Q: The target is guanylate kinase from Mycoplasmatota, the enzyme that phosphorylates GMP to GDP.

Target sequence: MGSRKLGKLFIISGPSGVGKGAIIERLLSNKELNLIFSISHTTRSRRSNEVDGVNYFFITKEQFRLNIESGKMLEYAQFFDNYYGTSKEWVENRLREGRNVLLEIETIGFKQMLEKKIDLVSIFIAPPSMQELEDRLKNRGTESGQDVKIRLEKATSEMEDSALFQHVVVNDILEDAVREIEGIFLSQVLNEN

Starting minibinder, 63 residues: VSLDRLRRVFRRYAGYYAPEDALIDFRDIFQDGGMGLDLDAIPDAELGRMLIEFRREWLRFHP

Backbone model:
């Protein structure tokens, strides 16, 4: 047992279209970071192309409500009658095993975690400008101009919440943003030792 | 209710196509999941309004 090093909890947030997915893929592929990506719990029905324990942990609404009442959720959100959230036990177990946990959440979920005073490292990924974010959203090709407007309204609110994060990283050039985040993560791991 | 009907109604009243995932979520939530509504019994105009409102919330929740 001895002096096993505990893992760190790393939070990434940022508006839709900023490039979080590409950054996260690069971070997870860097074995030096020893990251495991957090898997959310949900009460939504599993789709045929989804796998329990891979895409989500699929649980019942009754189970999720019991988890909320028992303080077993680090954060959660509701979409109509469905819940999504992060299990406290799952995260803590990975940290005790010495794995660093990477958690992608929205700023509302992050605010819930701040209330709990958890030892964490938080990064907000920002676009170079709102115009660049709009251009990136339009280039997805899956959404109308009206849909893009709705996403930009949400992004504006999320940018206001960036001040709550320990680090703000601008994703202009992907490689530069990845290197900056890698530097932050490595400095946190080295400083804890 | 069929996804074909949801797709046609959304296009008629919104003027563009919703992604299939949003239509599947709508049906799961309102018909098959917790709400249990008979969507086949709802007239197209009312169904269209419900779909448009749902699409707005869907966008705010899904990245």
């Amino acid at each position: 047992m001895g002096s096993r090093k505990l893992g760190k909890l790393f939070i990434i947030s940022g508006p839709s279209g900023v490039g979080k997915g590409a950054i996260i893929e690069r971070l997870l592929s860097n074995k030096e970071l020893n990251l495991i990506f957090s898997i959310s719990h949900t009460t939504r029905s599993r789709r045929s192309n989804e796998v329990d324990g891979v895409n989500y942990f699929f649980i019942t609404k009754e189970q999720f409500r019991l988890n909320i009442e028992s303080g077993k959720m680090l954060e959660y959100a509701q979409f109509f009658d469905n819940y999504y959230g992060t299990s406290k036990e799952w995260v803590e177990n990975r940290l005790r095993e010495g794995r660093n946990v990477l958690l992608e959440i929205e700023t509302i979920g992050f605010k819930q975690m701040l209330e709990k005073k958890i030892d964490l490292v938080s990064i907000f990924i920002a676009p170079p400008s709102m115009q660049e974010l709009e251009d990136r959203l339009k280039n997805r090709g899956t959404e109308s101009g009206q849909d893009v407007k709705i996403r930009l309204e949400k992004a504006t609110s999320e940018m206001e919440d960036s001040a709550l994060f320990q680090h703000v990283v601008v994703n202009d050039i992907l490689e530069d943003a990845v290197r900056e985040i890698e530097g932050i993560f490595l400095s946190q791991v080295l400083n804890e030792n | 209710v069929s996804l074909d009907r949801l797709r046609r109604v959304f296009r008629r009243y919104a003027g563009y196509y919703a992604p299939e995932d949003a239509l599947i979520d709508f049906r799961d939530i309102f018909q098959d999941g917790g709400m249990g509504l008979d969507l086949d019994a709802i007239p197209d105009a009312e169904l269209g309004r419900m779909l448009i409102e749902f699409r707005r919330e869907w966008l705010r929740f899904h990245p």

Where does the binder sit?

A: On a patch combining the target's aromatic Phe79, Phe80 and Tyr84, its charged loop residues Arg47 and Asp81, and its helix bearing Asp147 through Lys154. All structures and binding effects here are computed predictions, not measurements.

Q: What does the first trial, Tyr16→Ser/Ile29→Val, do to the binder?

A: Tyr16, in a loop, touches target Ser144 and hydrogen-bonds to Asp147; Ile29, in helix 2, rests against target Phe79 and Phe80. Predicted binding is reduced. No reliable pose emerges, perhaps because both smaller side chains leave gaps.

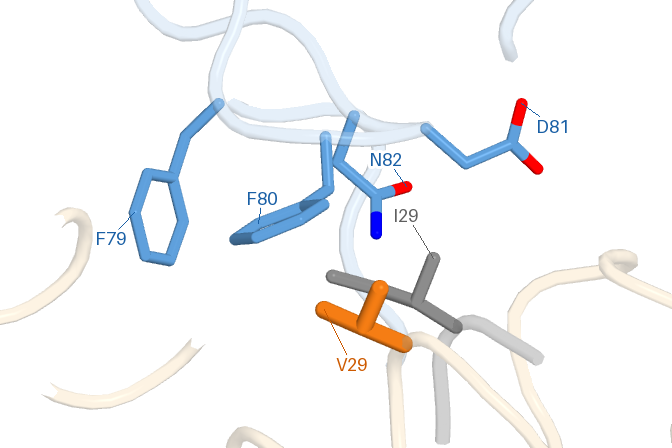
Ile29→Val near target Phe79 and Phe80, with the old side chain gray, the new one orange and target residues blue. Only one of the repeated predictions is pictured each time, with dashes for its possible hydrogen bonds; the text counts only contacts that most of the models share.

Q: What about Met35→Arg/Arg60→Trp?

A: Loop residue Met35 has no lasting contact, while Arg60, in helix 3, touches target Ile150 and makes a backbone hydrogen bond with Lys154. Predicted binding is improved, making this the current lead, on which further swaps build. Arg35 forms a salt bridge with target Asp81, which loses its bond to binder Gly34. Trp60 keeps the backbone bond and lies against target Glu153 and Lys154. Charge pairing, the broad ring or both could be responsible.

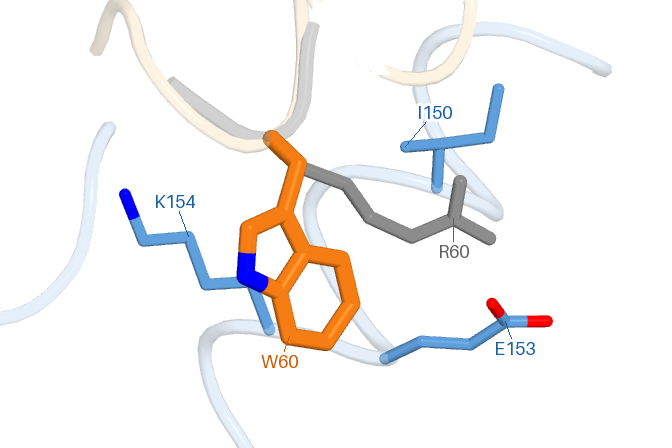
Arg60→Trp beside target Ile150, Glu153 and Lys154.

Q: And Arg35→Lys/Phe54→Val/Trp58→Tyr?

A: Arg35 pairs with target Asp81. In helix 3, Phe54 covers target Phe79 and Phe80, and Trp58 also meets Phe79. These swaps are expected to reduce affinity sharply, and the binder has no dependable placement. Shrinking two aromatics probably hollows out the hydrophobic contact.

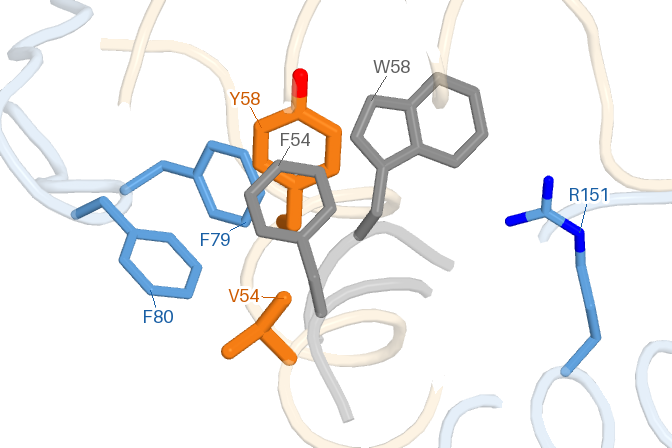
Trp58→Tyr/Phe54→Val overlaid on the earlier pose, near target Phe79 and Phe80.

Q: How does Tyr16→Asp/Phe30→Ile/Phe61→Leu fare?

A: Tyr16 bonds to target Asp147, Phe30 touches target Phe80, and Phe61 nestles among target Ala77, Gln78, Phe79 and Tyr84. Predicted binding is greatly reduced, with no trustworthy pose. Losing three rings and bringing an acid near Asp147 could both hurt.

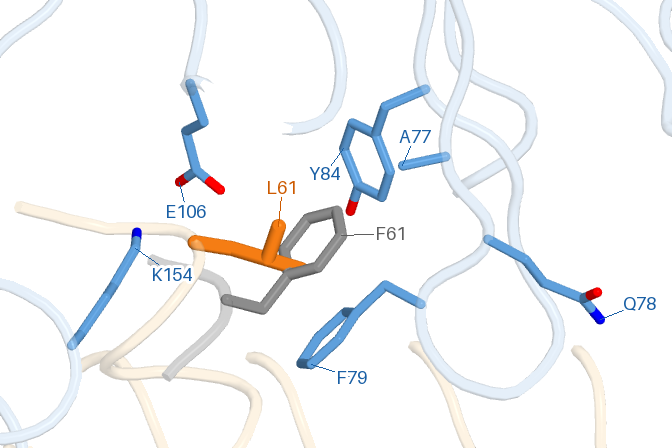
Phe61→Leu among target Ala77, Gln78, Phe79 and Tyr84.

Q: What happens with Asp25→Glu/Pro63→Arg?

A: Asp25, in helix 2, salt-bridges target Arg47; the terminal Pro63 has a backbone bond with target Arg151. The pair is expected to reduce affinity. Glu25 contacts target Phe79 and Tyr84 instead, and Arg63 pairs with target Glu106. These gains may not repay the lost Arg47 bridge.

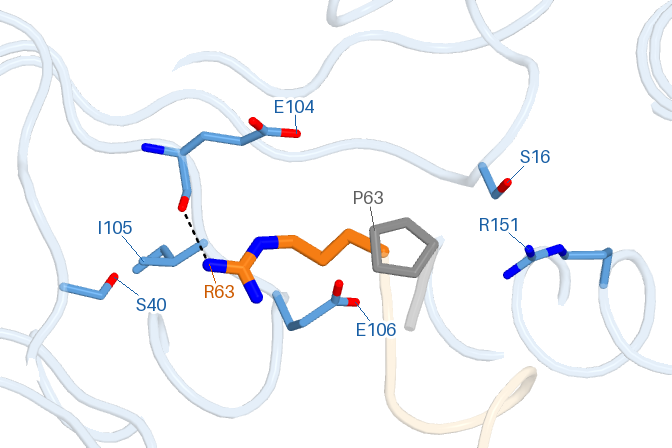
Pro63→Arg near target Glu106 and Arg151.

Q: What about Asp25→Gln/Phe54→Ile/Leu59→Gly?

A: Asp25 pairs with target Arg47, and Phe54 covers the target's phenylalanine pair. Leu59, in helix 3, leans on target Asp147 and Ile150. Predicted binding is much reduced, and the pose is uncertain. Besides the lost charge and packing, glycine may loosen the helix.

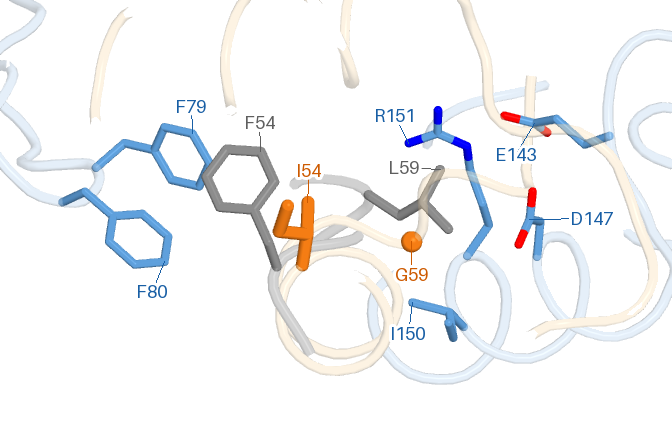
Leu59→Gly/Phe54→Ile overlaid on the earlier pose, near target Phe79, Phe80, Asp147 and Ile150.

Q: And Asp25→Met/Glu57→Trp?

A: Asp25 holds the bridge to target Arg47, while Glu57, in helix 3, lies against target Phe80. Expected affinity is strongly reduced, without a credible pose. Methionine cannot pair with arginine, and tryptophan may crowd Phe80.

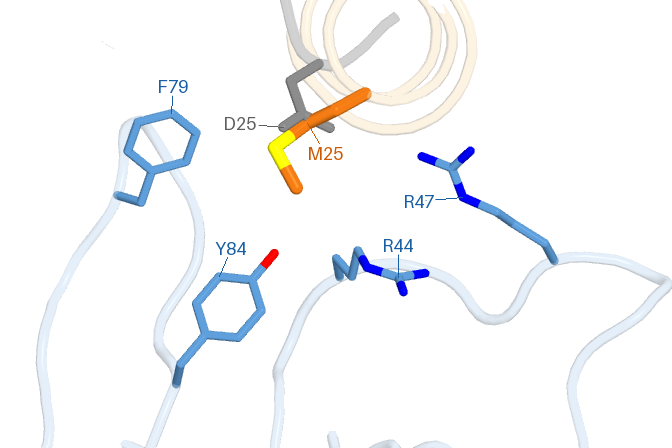
Asp25→Met near target Arg44, Arg47, Phe79 and Tyr84.

Q: What if those positions take Asp25→Ala/Glu57→Asp?

A: The same contacts, target Arg47 and Phe80, are at stake. Predicted binding is again greatly reduced, with no settled placement. The missing charge at binder position 25 is a plausible cause.

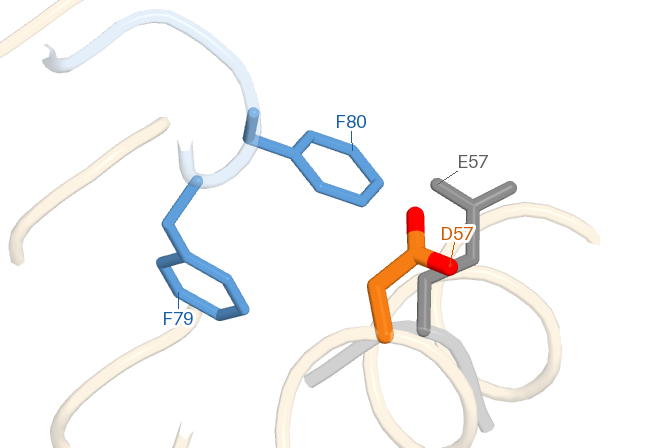
Glu57→Asp beside target Phe79 and Phe80.

Q: How about Arg56→Ser/Leu59→Asn/Phe61→Asn?

A: All lie in helix 3. Arg56 and Leu59 touch target Ile150, Arg56 also pairs with target Glu153, and Phe61 meets the aromatic patch. This trial is expected to reduce affinity severely. The pose is unresolved; small polar groups probably cover these greasy surfaces poorly.

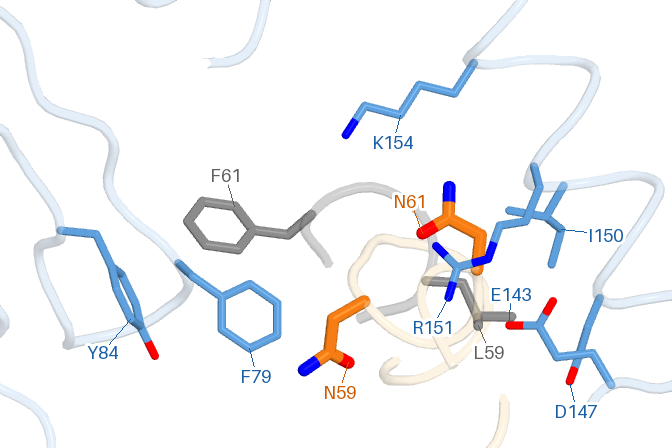
Phe61→Asn/Leu59→Asn overlaid on the earlier pose, near target Phe79, Tyr84 and Ile150.

Q: What does Arg55→Lys/Glu57→Asp do?

A: Arg55, in helix 3, salt-bridges target Asp147, and Glu57 touches target Phe80. Predicted binding is essentially unchanged, so the current lead stays. Lys55 keeps the bridge, while Asp57 only grazes target Phe79 and Phe80. Conserving both charges may suffice, and the tolerance of Asp57 suggests Ala25 caused the earlier loss.

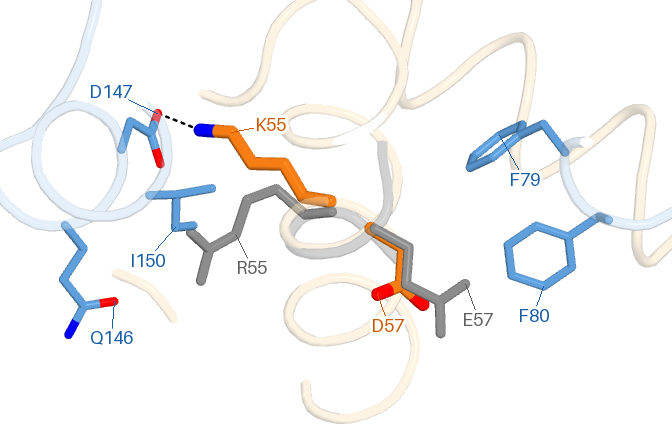
Arg55→Lys/Glu57→Asp near target Phe79, Phe80 and Asp147.

Q: And Tyr16→Ile/Phe54→Leu?

A: Tyr16 contacts target Ser144, Gln146 and Asp147; Phe54 sits on target Phe79 and Phe80. Predicted binding is heavily reduced, leaving no reliable pose. Hydrophobicity alone may not replace tyrosine's hydrogen bond or phenylalanine's flat face.

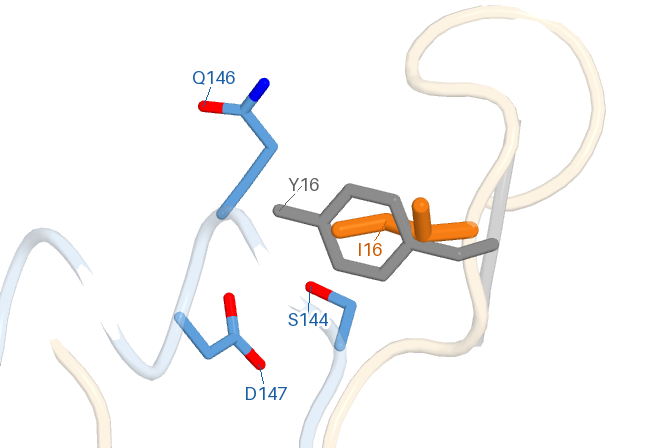
Tyr16→Ile overlaid on the earlier pose, near target Ser144, Gln146 and Asp147.

Q: What of Asp28→Ser/Phe30→Tyr/Glu57→Asp/Leu59→Tyr?

A: Asp28, in helix 2, skims target Ser45 and Asn82. Phe30 and Glu57 touch target Phe80, and Leu59 meets the target helix. Together the swaps are expected to reduce affinity greatly. Ser28 has no steady partner, but Tyr30 and Asp57 still reach Phe80, and Tyr59 adds a hydrogen bond to target Asp147. The contacts do not explain so large a loss.

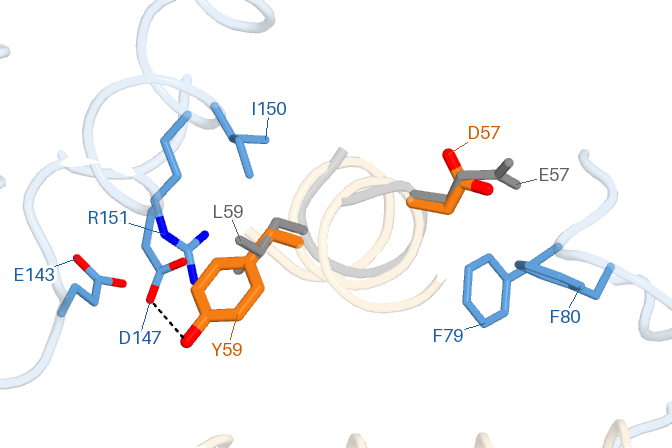
Leu59→Tyr/Glu57→Asp near target Phe80, Asp147, Ile150 and Arg151.

Q: How does Tyr16→Arg/Ile24→Glu/Glu57→Ala/His62→Phe fare?

A: Tyr16 bonds to target Asp147, while Ile24, Glu57 and the tail's His62 touch target Arg47, Phe80 and Phe79, respectively. The combination is expected to enhance affinity and becomes the current lead. Arg16 salt-bridges Asp147 and hydrogen-bonds to target Gln146, and Glu24 pairs with Arg47. Ala57 retains Phe80, while Phe62 spans target Phe79 and Tyr84. Binder Asp28 also gains a bond to target Ser45. Better charge matching and aromatic packing may both contribute, though no swap is isolated.

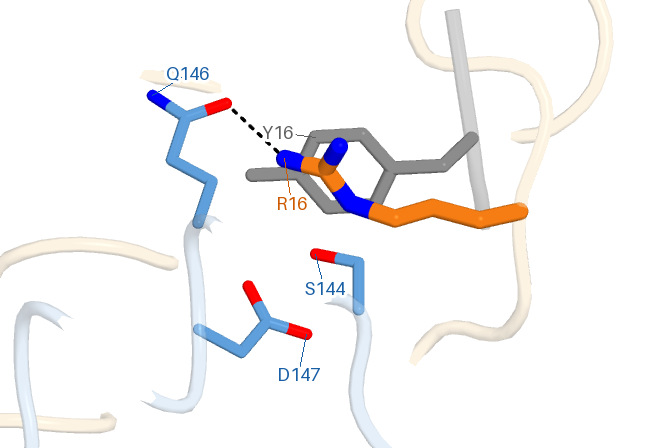
Tyr16→Arg beside target Ser144, Gln146 and Asp147.

Q: What about Leu3→Met/Pro19→His/Arg55→Tyr?

A: Leu3 in helix 1 and Pro19 in a loop lack stable target contacts; Arg55 pairs with target Asp147. Predicted binding is improved, and all three swaps join the current lead. His19 hydrogen-bonds to target Glu143, Met3 remains unengaged, and Tyr55 merely brushes Asp147, against which binder Arg16 now packs. The new Glu143 contact may help offset the salt bridges lost at binder positions 55 and 24.

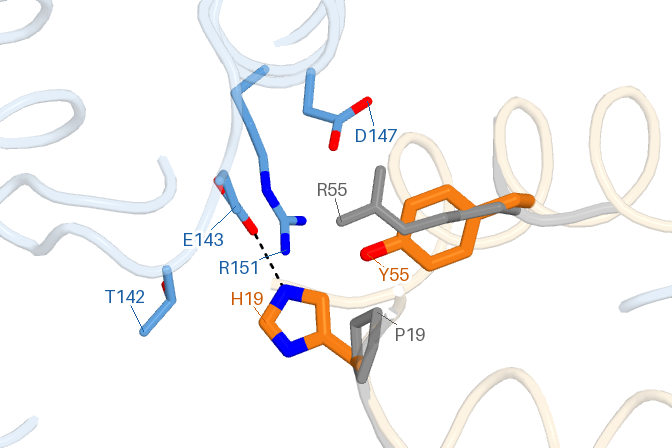
Pro19→His/Arg55→Tyr near target Glu143 and Asp147.

Q: And Tyr55→His/Phe62→Tyr?

A: Tyr55 grazes target Asp147, and Phe62 rests on target Phe79 and Tyr84. Predicted binding is sharply reduced. His55 stays marginal, Tyr62 adds a hydrogen bond to Tyr84, and binder Asp21 loses its backbone bond with target Arg47. Burying a hydroxyl might be costly, but these modest changes leave the drop largely unexplained.

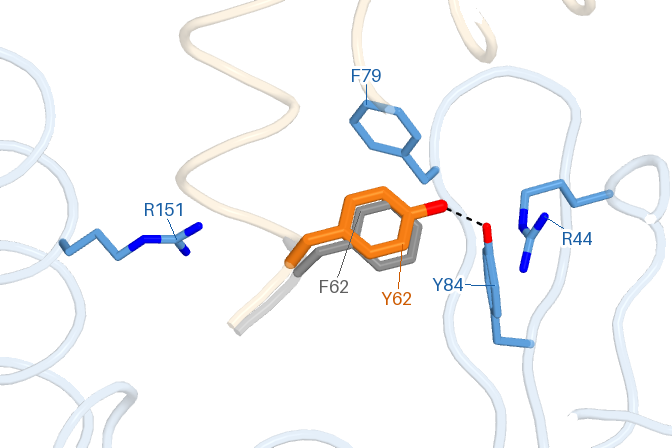
Phe62→Tyr near target Phe79, Tyr84 and Arg151.

Q: What happens with Asp21→Tyr/Glu24→Lys/Asp25→Gly/Arg35→Trp?

A: The three helix 2 acids contact target Arg47, and Arg35 pairs with target Asp81. Expected affinity is greatly reduced. The pose shifts: Tyr21 still touches Arg47, Gly25 scarcely does, Lys24 disengages, and Trp35 hydrogen-bonds to Asp81. Dismantling the salt bridges is the likely cost.

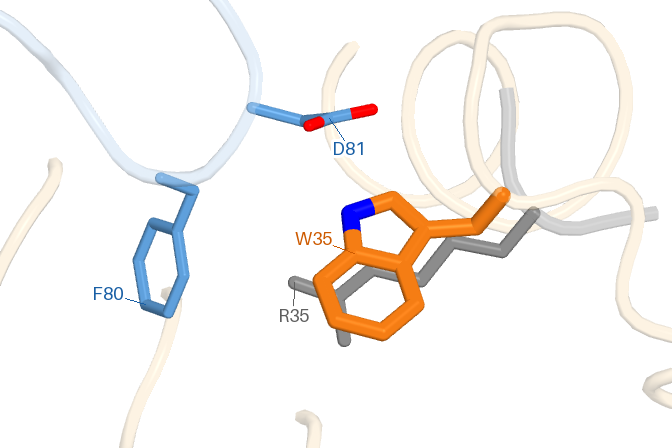
Arg35→Trp beside target Phe80 and Asp81.

Q: How about Asp21→Tyr/Ala57→Leu?

A: Asp21 holds target Arg47 through a salt bridge and a backbone bond; Ala57 now only skims target Phe79 and Phe80. Predicted binding is reduced. Tyr21 keeps the backbone bond and adds a hydrogen bond to target Asn49, Leu57 meets Phe80, and binder Glu24 regains its bridge. Losing Asp21's charge and binder His19's contact with target Glu143 may outweigh those gains.

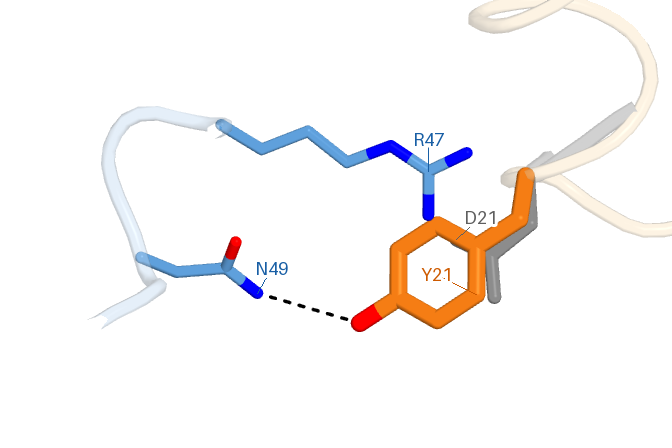
Asp21→Tyr near target Arg47 and Asn49.

Q: Which design comes out best overall?

A: The one carrying Leu3→Met/Tyr16→Arg/Pro19→His/Ile24→Glu/Met35→Arg/Arg55→Tyr/Glu57→Ala/Arg60→Trp/His62→Phe. Its predicted binding is greatly improved over the start, and its interface is modelled with confidence.

Final sequence: VSMDRLRRVFRRYAGRYAHEDALEDFRDIFQDGGRGLDLDAIPDAELGRMLIEFYRAWLWFFP

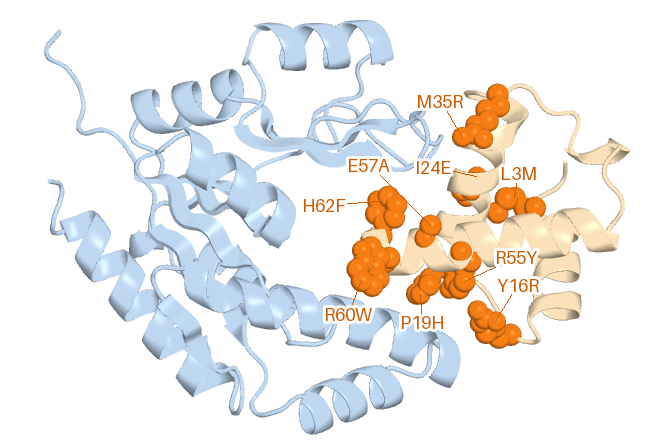
The final complex, with the target pale blue, the binder pale orange and side chains that differ from the start as orange spheres.

Q: What does this target want from a binder?

A: The predictions favor a hydrophobic center: binder Ile29, Phe30, Phe54, Trp58, Phe61 and Phe62 around the target's aromatic patch, with Leu59 and Trp60 against its helix. Around that, they favor matched polar partners: binder Asp21 and Asp25 for target Arg47, Arg35 for target Asp81, Arg16 for target Asp147, and His19 for target Glu143. Binder positions 55 and 57 appear more flexible.

Because swaps come in groups, individual preferences are inferences. Still, the predictions argue against shrinking the central side chains, making them more polar, or replacing Asp25, and an extra hydrogen bond is no guarantee of better predicted binding.